Near one end of this binding site sits a histidine with an unusual job: in cytochromes c, the histidine of the CXXCH motif holds the heme iron. The target here is a cytochrome c from Alcaligenaceae, and the binder is a 67-residue minibinder that lays its second and third helices across it. Every structure and every verdict below comes from a computed score of a predicted interface, not from a measurement.

The target sequence, numbered from its first residue: MRKFGTLALAGALLAGLSLPGHAQFRDPQAAVKYRASTMVLLGAHFGRLAPVARKEAPFEQAAVQANVDVVKMLADLPWAAYAPGYEGGEARGDVWTNRDGFRKATEGFQAAVRQLDDAAQAGDFDAFRVAFGKVGQSCKACHDAFRVKK

The starting binder, numbered the same way: MDLDLDNLSPEEMRELFKEMKKDIDDEESRETLDEFIEAVDEGDFDYLQYYKEDYYYLAFQWSELRR

This is the structural model for those sequences.
Amino acid sequence: MRKFGTLALAGALLAGLSLPGHAQFRDPQAAVKYRASTMVLLGAHFGRLAPVARKEAPFEQAAVQANVDVVKMLADLPWAAYAPGYEGGEARGDVWTNRDGFRKATEGFQAAVRQLDDAAQAGDFDAFRVAFGKVGQSCKACHDAFRVKK
Amino acid sequence: MDLDLDNLSPEEMRELFKEMKKDIDDEESRETLDEFIEAVDEGDFDYLQYYKEDYYYLAFQWSELRR
């Protein structure tokens, strides 16, 4: 069971060397579940920031930062589950046939999350609201391009 | 109005998305709201869960338009 342990967490720089015989996910269905679960968590923590961004709840820096910290961590997690060979779930084939476009979308999202974190750390409410909008916009742009839609 | 979807009935969600469409002019955003209305009509609430960030973005934009 544990013979295929996940190696990515502790040594991203040290794991820059490929480790033969280890796959991050047992099969495509495991990758699908991982990335879908990551997106659910991201929606929850991003959503808790939404009333603050709309000026309907107070901007309490420590509480905002706690949710931003989770969003920031999640911003790095799902992309390994979109590696070649992990097709399926709610992801359109464009994720794999347009790797440059998908990378640009994920990098745009990560950049927006860094702006959100910078604003939260500074306690800058106006910058926080701008960055919240940019994060939301980047989520939607990626979903419009790369997720199965109705 | 409560903009937390978890606190809204399906009929309240449908009314909310229609109200947002009255004010939001962007075509892609309006298409997303139509998809949300379709999801409510079909009882596909997992679809809304998967697009929760999109909803929060649109709700934020809508809040800004009403200021």

That histidine is target H143. Around it the surface is mixed. Target K140, R147, K149 and K150 supply positive charge, with the acidic D144 among them. Further along, target L42, F46, A50, A53 and F132 offer a greasier face, bordered by the arginines R54 and R129. In the starting model, acids on the binder's helix 2 face the lysines, while a row of tyrosines and a phenylalanine on helix 3 covers much of the rest.

What happens if L3A trims the binder's N-terminal loop while E42M removes an acid from helix 2? In the template, L3 rests against target R54, and E42 forms a salt bridge with target K150. The double mutant scores below the template, which stays unchanged. A3 makes only marginal contact with target R54 and E56, M42 has no lasting contact, and the whole pose moves. Methionine cannot pair with a lysine's charge and alanine offers little surface, so both mutations may contribute; the pair doesn't separate them.

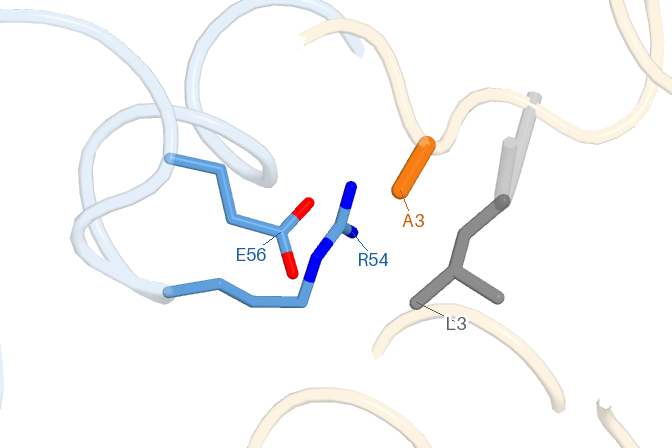
Close-up of L3A, with the old side chain in gray, the new one in orange and target residues R54 and E56 in blue. The close-ups each come from a single predicted structure, whose polar contacts are dashed; only those that persist from model to model count as bonds in the text.

Do two helix 3 tyrosines need their hydroxyls? Y56F and Y57F test this together. Y56 lies against target F46, G47 and A50; Y57 covers target G133, G136, Q137 and K140. The predicted effect is neutral, and the template stays. F56 keeps all its contacts and F57 loses only G133. The likely reading is that the aromatic rings do most of the work here, with the hydroxyls adding little.

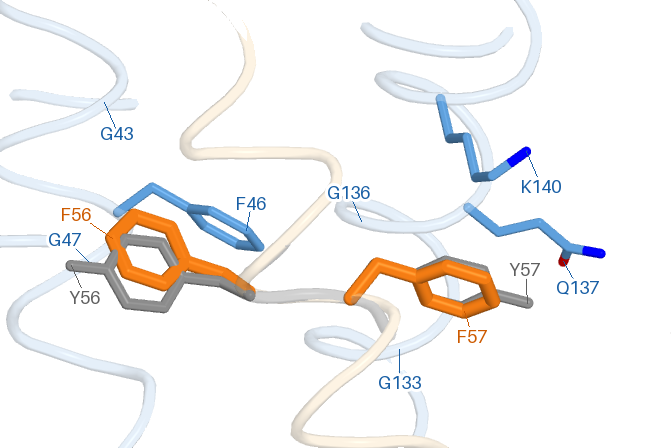
Close-up of Y56F and Y57F, with target residues G43, F46, G47, G133, G136, Q137 and K140.

Could a larger side chain in the N-terminal loop, L3F, pair well with K52A on helix 3? L3 sits against target R54, while K52 has no lasting contact. The prediction shows a gain, so both mutations are carried forward. Oddly, F3 itself has no lasting contact in this model, and A52 only grazes target G43. The new contacts are elsewhere: binder D6 forms a salt bridge with target R54, Q49 reaches target V40, and Y50 reaches target A36. The contacts at the two mutated positions don't explain the gain, and neither mutation can claim it alone.

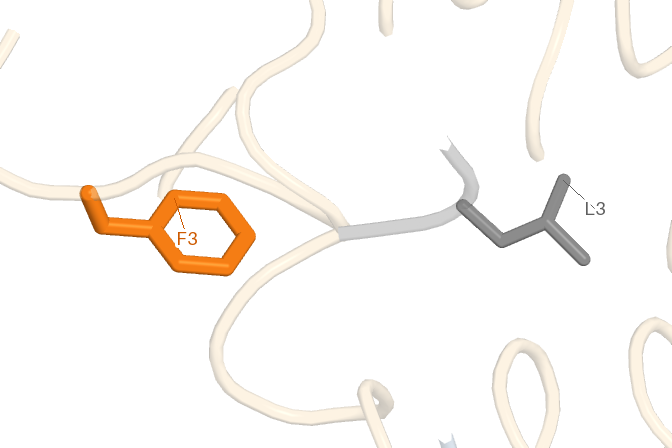
Close-up of L3F, with the old binder laid onto the new pose and no target residue close enough to be drawn.

What if the tyrosine at 56 shrinks to alanine, Y56A, while the loop acid at 44 becomes a tyrosine, D44Y? D44 holds a salt bridge with target K150, and Y56 still covers target F46, G47 and A50. This double mutant scores far below the template, which is kept. Y44 finds no lasting contact and A56 touches only target F46. New salt bridges from D4 to target R54 and from D26 to target K140 don't make up for it. Lost aromatic surface at 56 is a plausible cause, as is lost charge at 44, but the two were changed together.

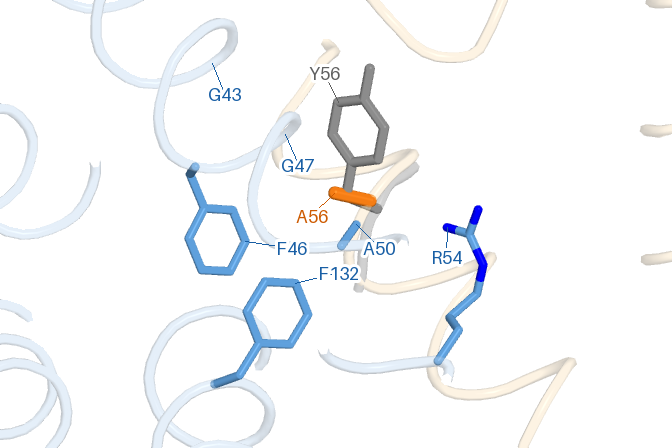
Close-up of Y56A, with target residues G43, F46, G47, A50, R54 and F132.

Does Y57F behave differently when its partner is R67Q, at the binder's C-terminal end? Y57 touches target G136, Q137 and K140, while R67 places its positive charge near target K55 and R129, which are positive too. The mutant scores level with the template, so nothing is carried forward. F57 covers the same residues plus target G133, and Q67 makes marginal contact with target R54 and K55. Again the ring seems to matter more than the hydroxyl. Removing the like charge at 67 brings no visible benefit.

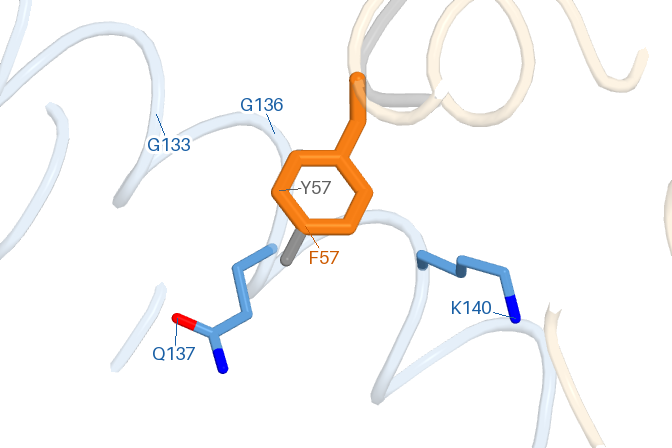
Close-up of Y57F, with target residues G133, G136, Q137 and K140.

Would a big aromatic suit the middle of helix 3? E53F tries it, alongside S29V on helix 2. E53 lies against target L42, G43, F46 and C139, and its side chain hydrogen-bonds to the backbone of G43; S29 only grazes target K140. There is a predicted loss, and the template stands. Yet F53 touches more of the target than E53 did, adding F109, V135 and G136, while V29 still grazes K140. Elsewhere, T32 loses its contacts with target K140 and D6 its salt bridge with target R54. More contact is plainly not the same as a better score, and the contacts don't settle why.

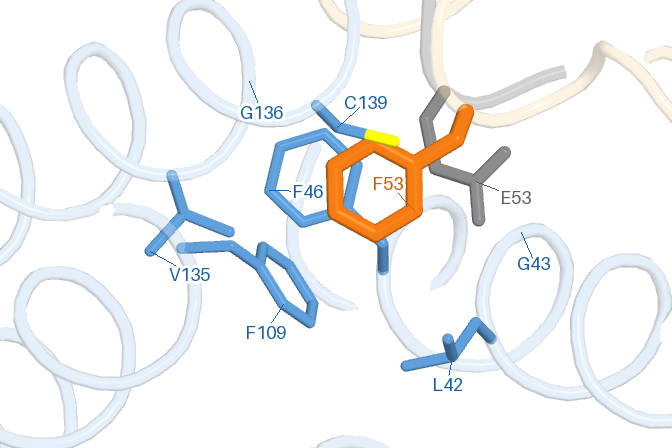
Close-up of E53F, with target residues L42, G43, F46, F109, V135, G136 and C139.

Is the length of the acid at 64 important? E64D shortens it by one carbon and keeps the charge. E64, near the end of helix 3, forms a salt bridge with target R129. The mutant and the template score about the same, so E64 stays. D64 keeps the salt bridge, which probably explains the small effect: the charge is what this arginine can use. The loss of D6's salt bridge with target R54 and Q49's contact with target V40 leaves little trace in the score.

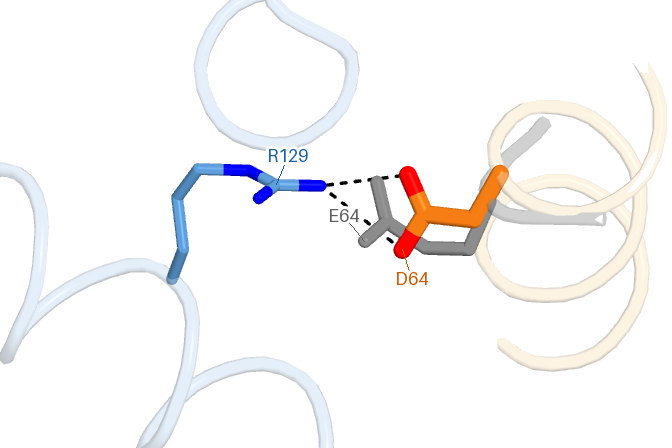
Close-up of E64D, with target residue R129.

Can a charge replace the phenylalanine at 60? F60E is tried with E38N. F60 sits against target A53, R129, F132 and G133, and E38 lies along target K150. The predicted effect is strongly negative, and neither mutation is kept. E60 does gain a salt bridge with target R129, but its contacts with A53, F132 and G133 disappear, N38 loses K150, and the pose shifts. A charged group is probably a poor substitute for an aromatic ring beside A53 and F132, though E38N may share the blame.

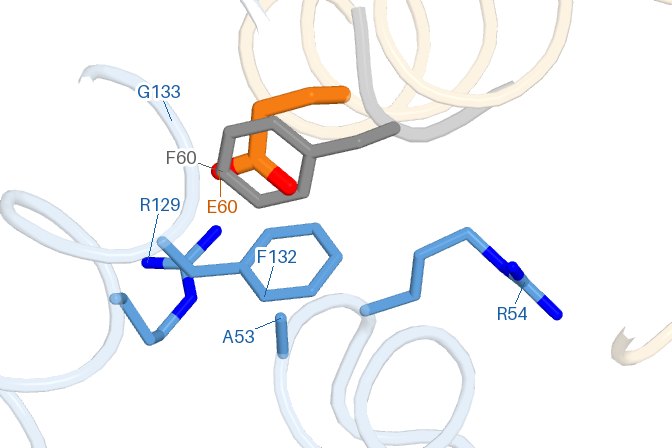
Close-up of F60E, with target residues A53, R54, R129, F132 and G133.

What about a flexible, uncharged side chain at 53? E53M is made alone. E53 touches target L42, G43, F46 and C139 and hydrogen-bonds through its side chain to the backbone of G43. This mutant scores above the template, and M53 is carried forward. It keeps all four neighbors but gives up the hydrogen bond. T32 and D6 lose the same contacts as in the E53F mutant, so those losses alone can't explain that result. A likely reason for the gain is that methionine suits the nonpolar L42 and F46 better than a charged glutamate does. F3 now also rests against target R54, and E28 forms a salt bridge with target K149.

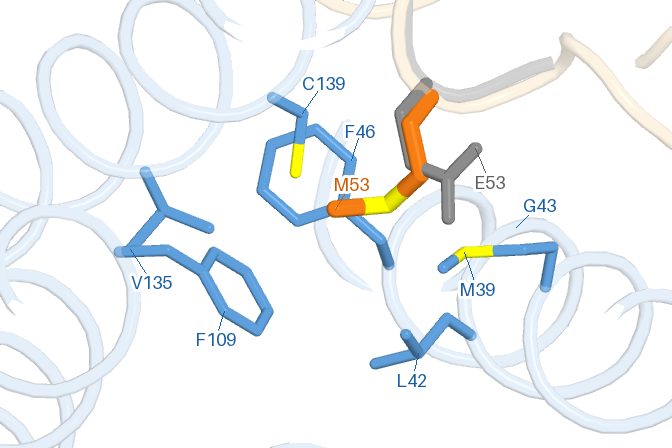
Close-up of E53M, with target residues M39, L42, G43, F46, F109, V135 and C139.

With M53 in place, does the phenylalanine at 3 still matter? F3L restores the original leucine, and I24F enlarges a residue in the loop before helix 2. F3 lies against target R54; I24 has no lasting contact. The prediction barely separates this mutant from the template, and F3 and I24 remain. L3 rests against R54 just as F3 does, and F24 stays clear of the target. Either nonpolar side chain seems to serve at position 3, at least in this pairing.

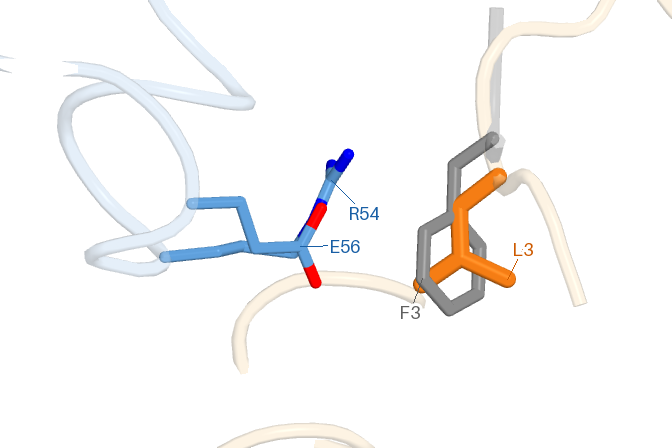
Close-up of F3L, with target residues R54 and E56.

What if the acid beside the histidine becomes aromatic? D54F does this, while S63D adds an acid near the end of helix 3. D54 touches target K140, hydrogen-bonds to H143 and sits uneasily close to the acidic D144; S63 rests against target R54. The double mutant falls far below the template and is dropped. The model gives no trustworthy placement, so its new contacts can't be read. Losing a polar, negative group next to K140 and H143 is a reasonable suspect, but S63D hasn't been ruled out.

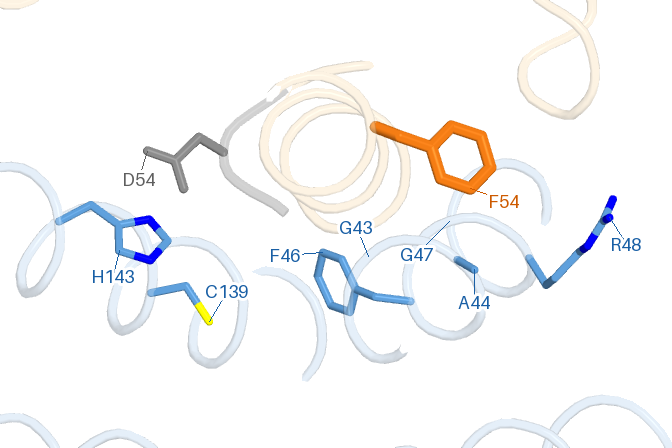
Close-up of D54F, laid onto the earlier design's pose, with target residues G43, A44, F46, G47, R48, C139 and H143.

Is any greasy side chain enough at 60? F60I, made alone, swaps the ring for a branched aliphatic chain. F60 covers target A53, F132 and G133. The result is a large predicted loss, so F60 stays. The binder's placement can't be trusted here either, which leaves no contacts to compare. Since isoleucine is nonpolar too, greasiness alone appears insufficient, and the size and flatness of the aromatic ring probably count.

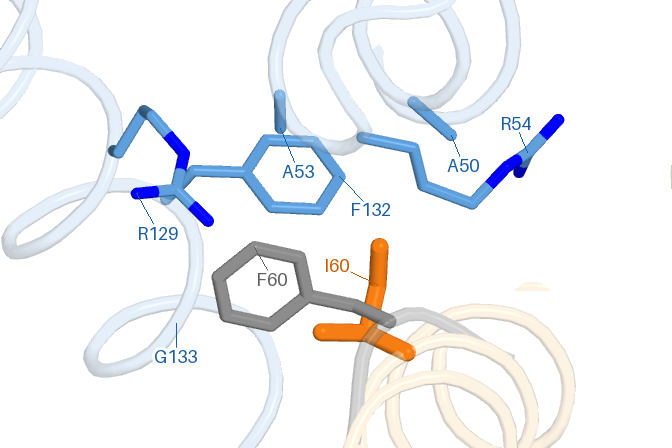
Close-up of F60I, with target residues A50, A53, R54, R129, F132 and G133.

Does a smaller nonpolar residue at 54 fare differently from phenylalanine? D54V is paired with F3W. D54 still contacts target K140 and H143, with its hydrogen bond to H143, and F3 lies against target R54. The mutant lands far below the template, which remains as it was. Once more the model can't place the binder reliably. Both nonpolar replacements at 54 lack the acid's charge and polarity, which may be what K140 and H143 favor, but each was tested with a partner.

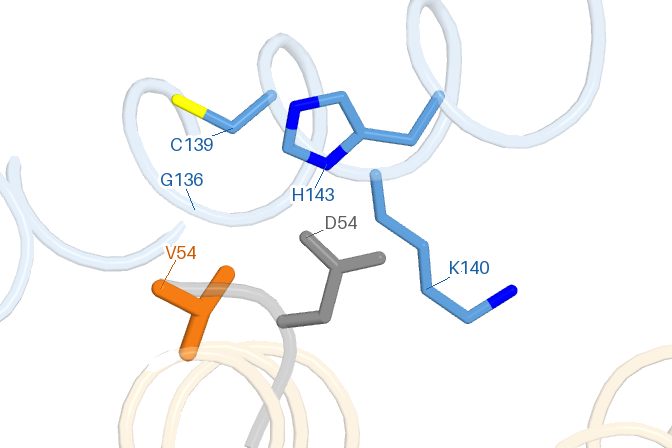
Close-up of D54V, laid onto the earlier design's pose, with target residues G136, C139, K140 and H143.

How does a small polar residue do at 60? F60T comes with A52I, a larger side chain one helix turn or so from the loop. F60 covers target A53, F132 and G133, and A52 touches target G43. The predicted effect is negative, and large, so the template holds. T60 keeps only F132, while I52 still touches G43. Y47 also loses its hydrogen bond to target R147. Threonine is probably too small to fill the phenylalanine's place, although A52I could contribute.

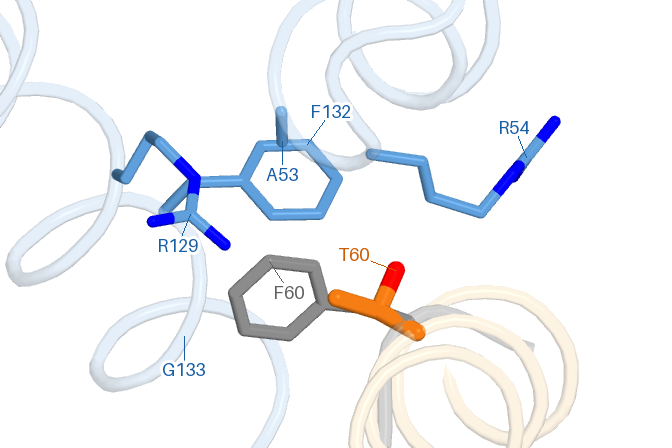
Close-up of F60T, with target residues A53, R54, R129, F132 and G133.

Can helix 2 make more of target K140? S29D puts an acid near it, and Q49Y places an aromatic on helix 3. S29 only grazes K140, and Q49 only grazes target M39 and V40. This mutant scores above the template, and both mutations are carried forward. D29 now forms a salt bridge with K140, despite lying near the acidic D144, and T32 regains its hydrogen bond to K140. Y49 still makes only marginal contact with M39 and V40. The new pairing of opposite charges is the clearest visible change, but the gain belongs to the pair.

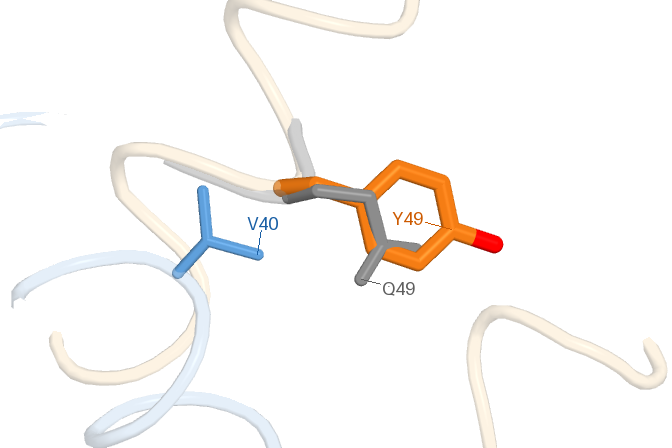
Close-up of Q49Y, with target residue V40.

What if two helix 2 acids turn basic? E31R and E35K reverse their charges. E31 forms a salt bridge with target K149; E35 forms one with target R147 and rests against K150. The double mutant scores far below the template, and both acids are kept. Neither R31 nor K35 has lasting contact, and binder E38, A39 and E42 all lose their contacts with K150. Positive charge facing positive charge is the likely cause, though the two reversals can't be weighed separately.

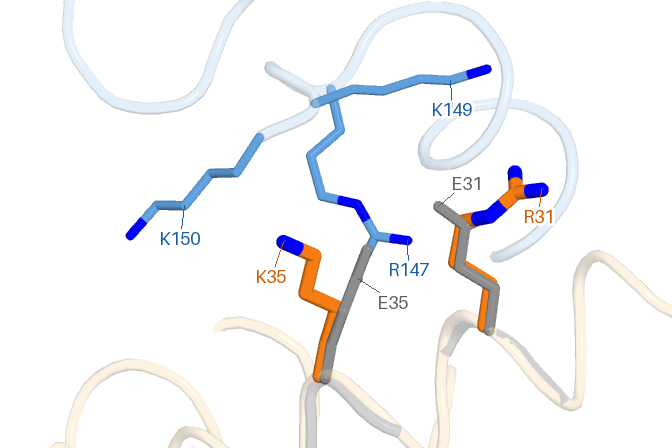
Close-up of E35K and E31R, with target residues R147, K149 and K150.

Could a histidine at 53 do as well as the methionine? M53H is made alone. M53 sits against target L42, F46 and C139. There is a predicted loss, and M53 stays. H53 turns to target M39, C139 and H143 and leaves L42 and F46 behind. A more polar ring is probably a weaker match for those two nonpolar side chains.

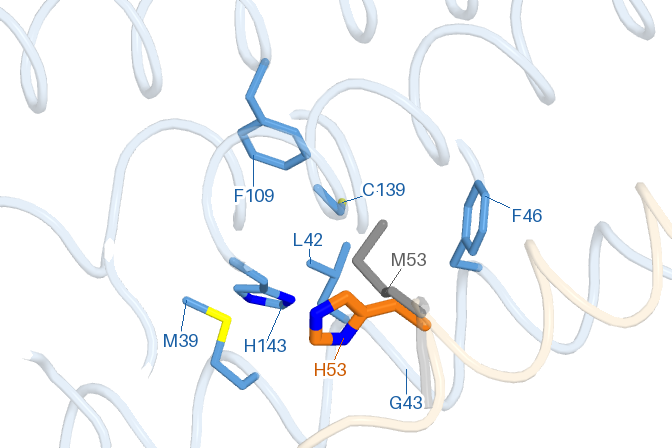
Close-up of M53H, with target residues M39, L42, G43, F46, F109, C139 and H143.

Is the charge at 28 needed, given that it has both a friend and a foe nearby? E28N removes it. E28 forms a salt bridge with target K149 but also lies against the acidic D144. The scores are about equal, and E28 is retained. N28 still touches D144 but no longer pairs with K149. Losing an attraction and a repulsion together may roughly cancel out.

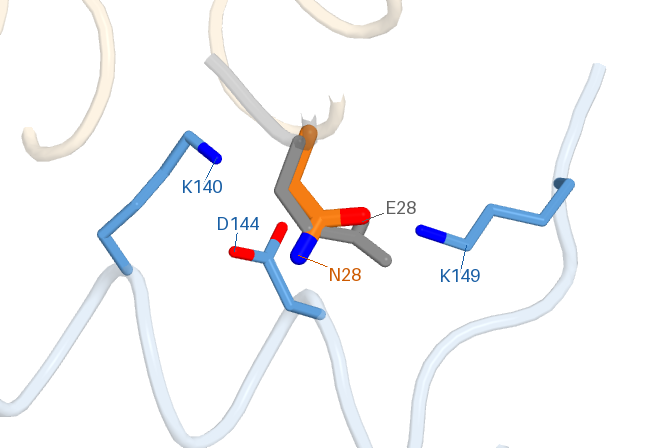
Close-up of E28N, with target residues K140, D144 and K149.

The best design is therefore the S29D and Q49Y mutant, which also carries L3F, K52A and E53M. Its predicted score is far above that of the starting binder, and its modelled interface is confident: MDFDLDNLSPEEMRELFKEMKKDIDDEEDRETLDEFIEAVDEGDFDYLYYYAMDYYYLAFQWSELRR

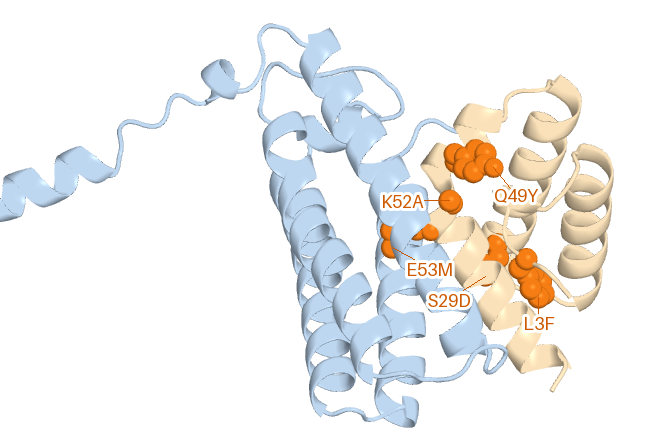
The whole complex, with the target in pale blue, the binder in pale orange and the side chains that differ from the start as orange spheres.

What does this target want from a binder? The predictions favor an aromatic anchor at 60, against target A53, F132 and G133. Glutamate, isoleucine and threonine there all bring large predicted losses, and the isoleucine mutant shows this without a partner mutation. At 53, facing target L42, F46 and C139, a flexible nonpolar methionine is predicted to beat both glutamate and histidine in single swaps; phenylalanine also did poorly, but alongside S29V. At 56 and 57, an aromatic ring seems to suffice with or without its hydroxyl, while alanine at 56 looks risky, with the caveat that D44 changed too.

Around target K140, R147, K149 and K150, the predictions favor acids on helix 2. Reversing the charges at 31 and 35 together is costly, and the gain that came with D29 fits the same pattern, though Q49Y shares the credit. Not every acid matters equally: E28, close to target D144, can become asparagine at little predicted cost. At 54, beside K140 and H143, keeping the aspartate looks prudent, since both nonpolar replacements failed in the predictions, each with a partner. At 64, either acid holds target R129. Position 3 appears to accept leucine or phenylalanine against target R54. The things to avoid are positive charge facing the lysines, small or charged side chains in the place of F60, and the assumption that more contacts mean a better predicted binder.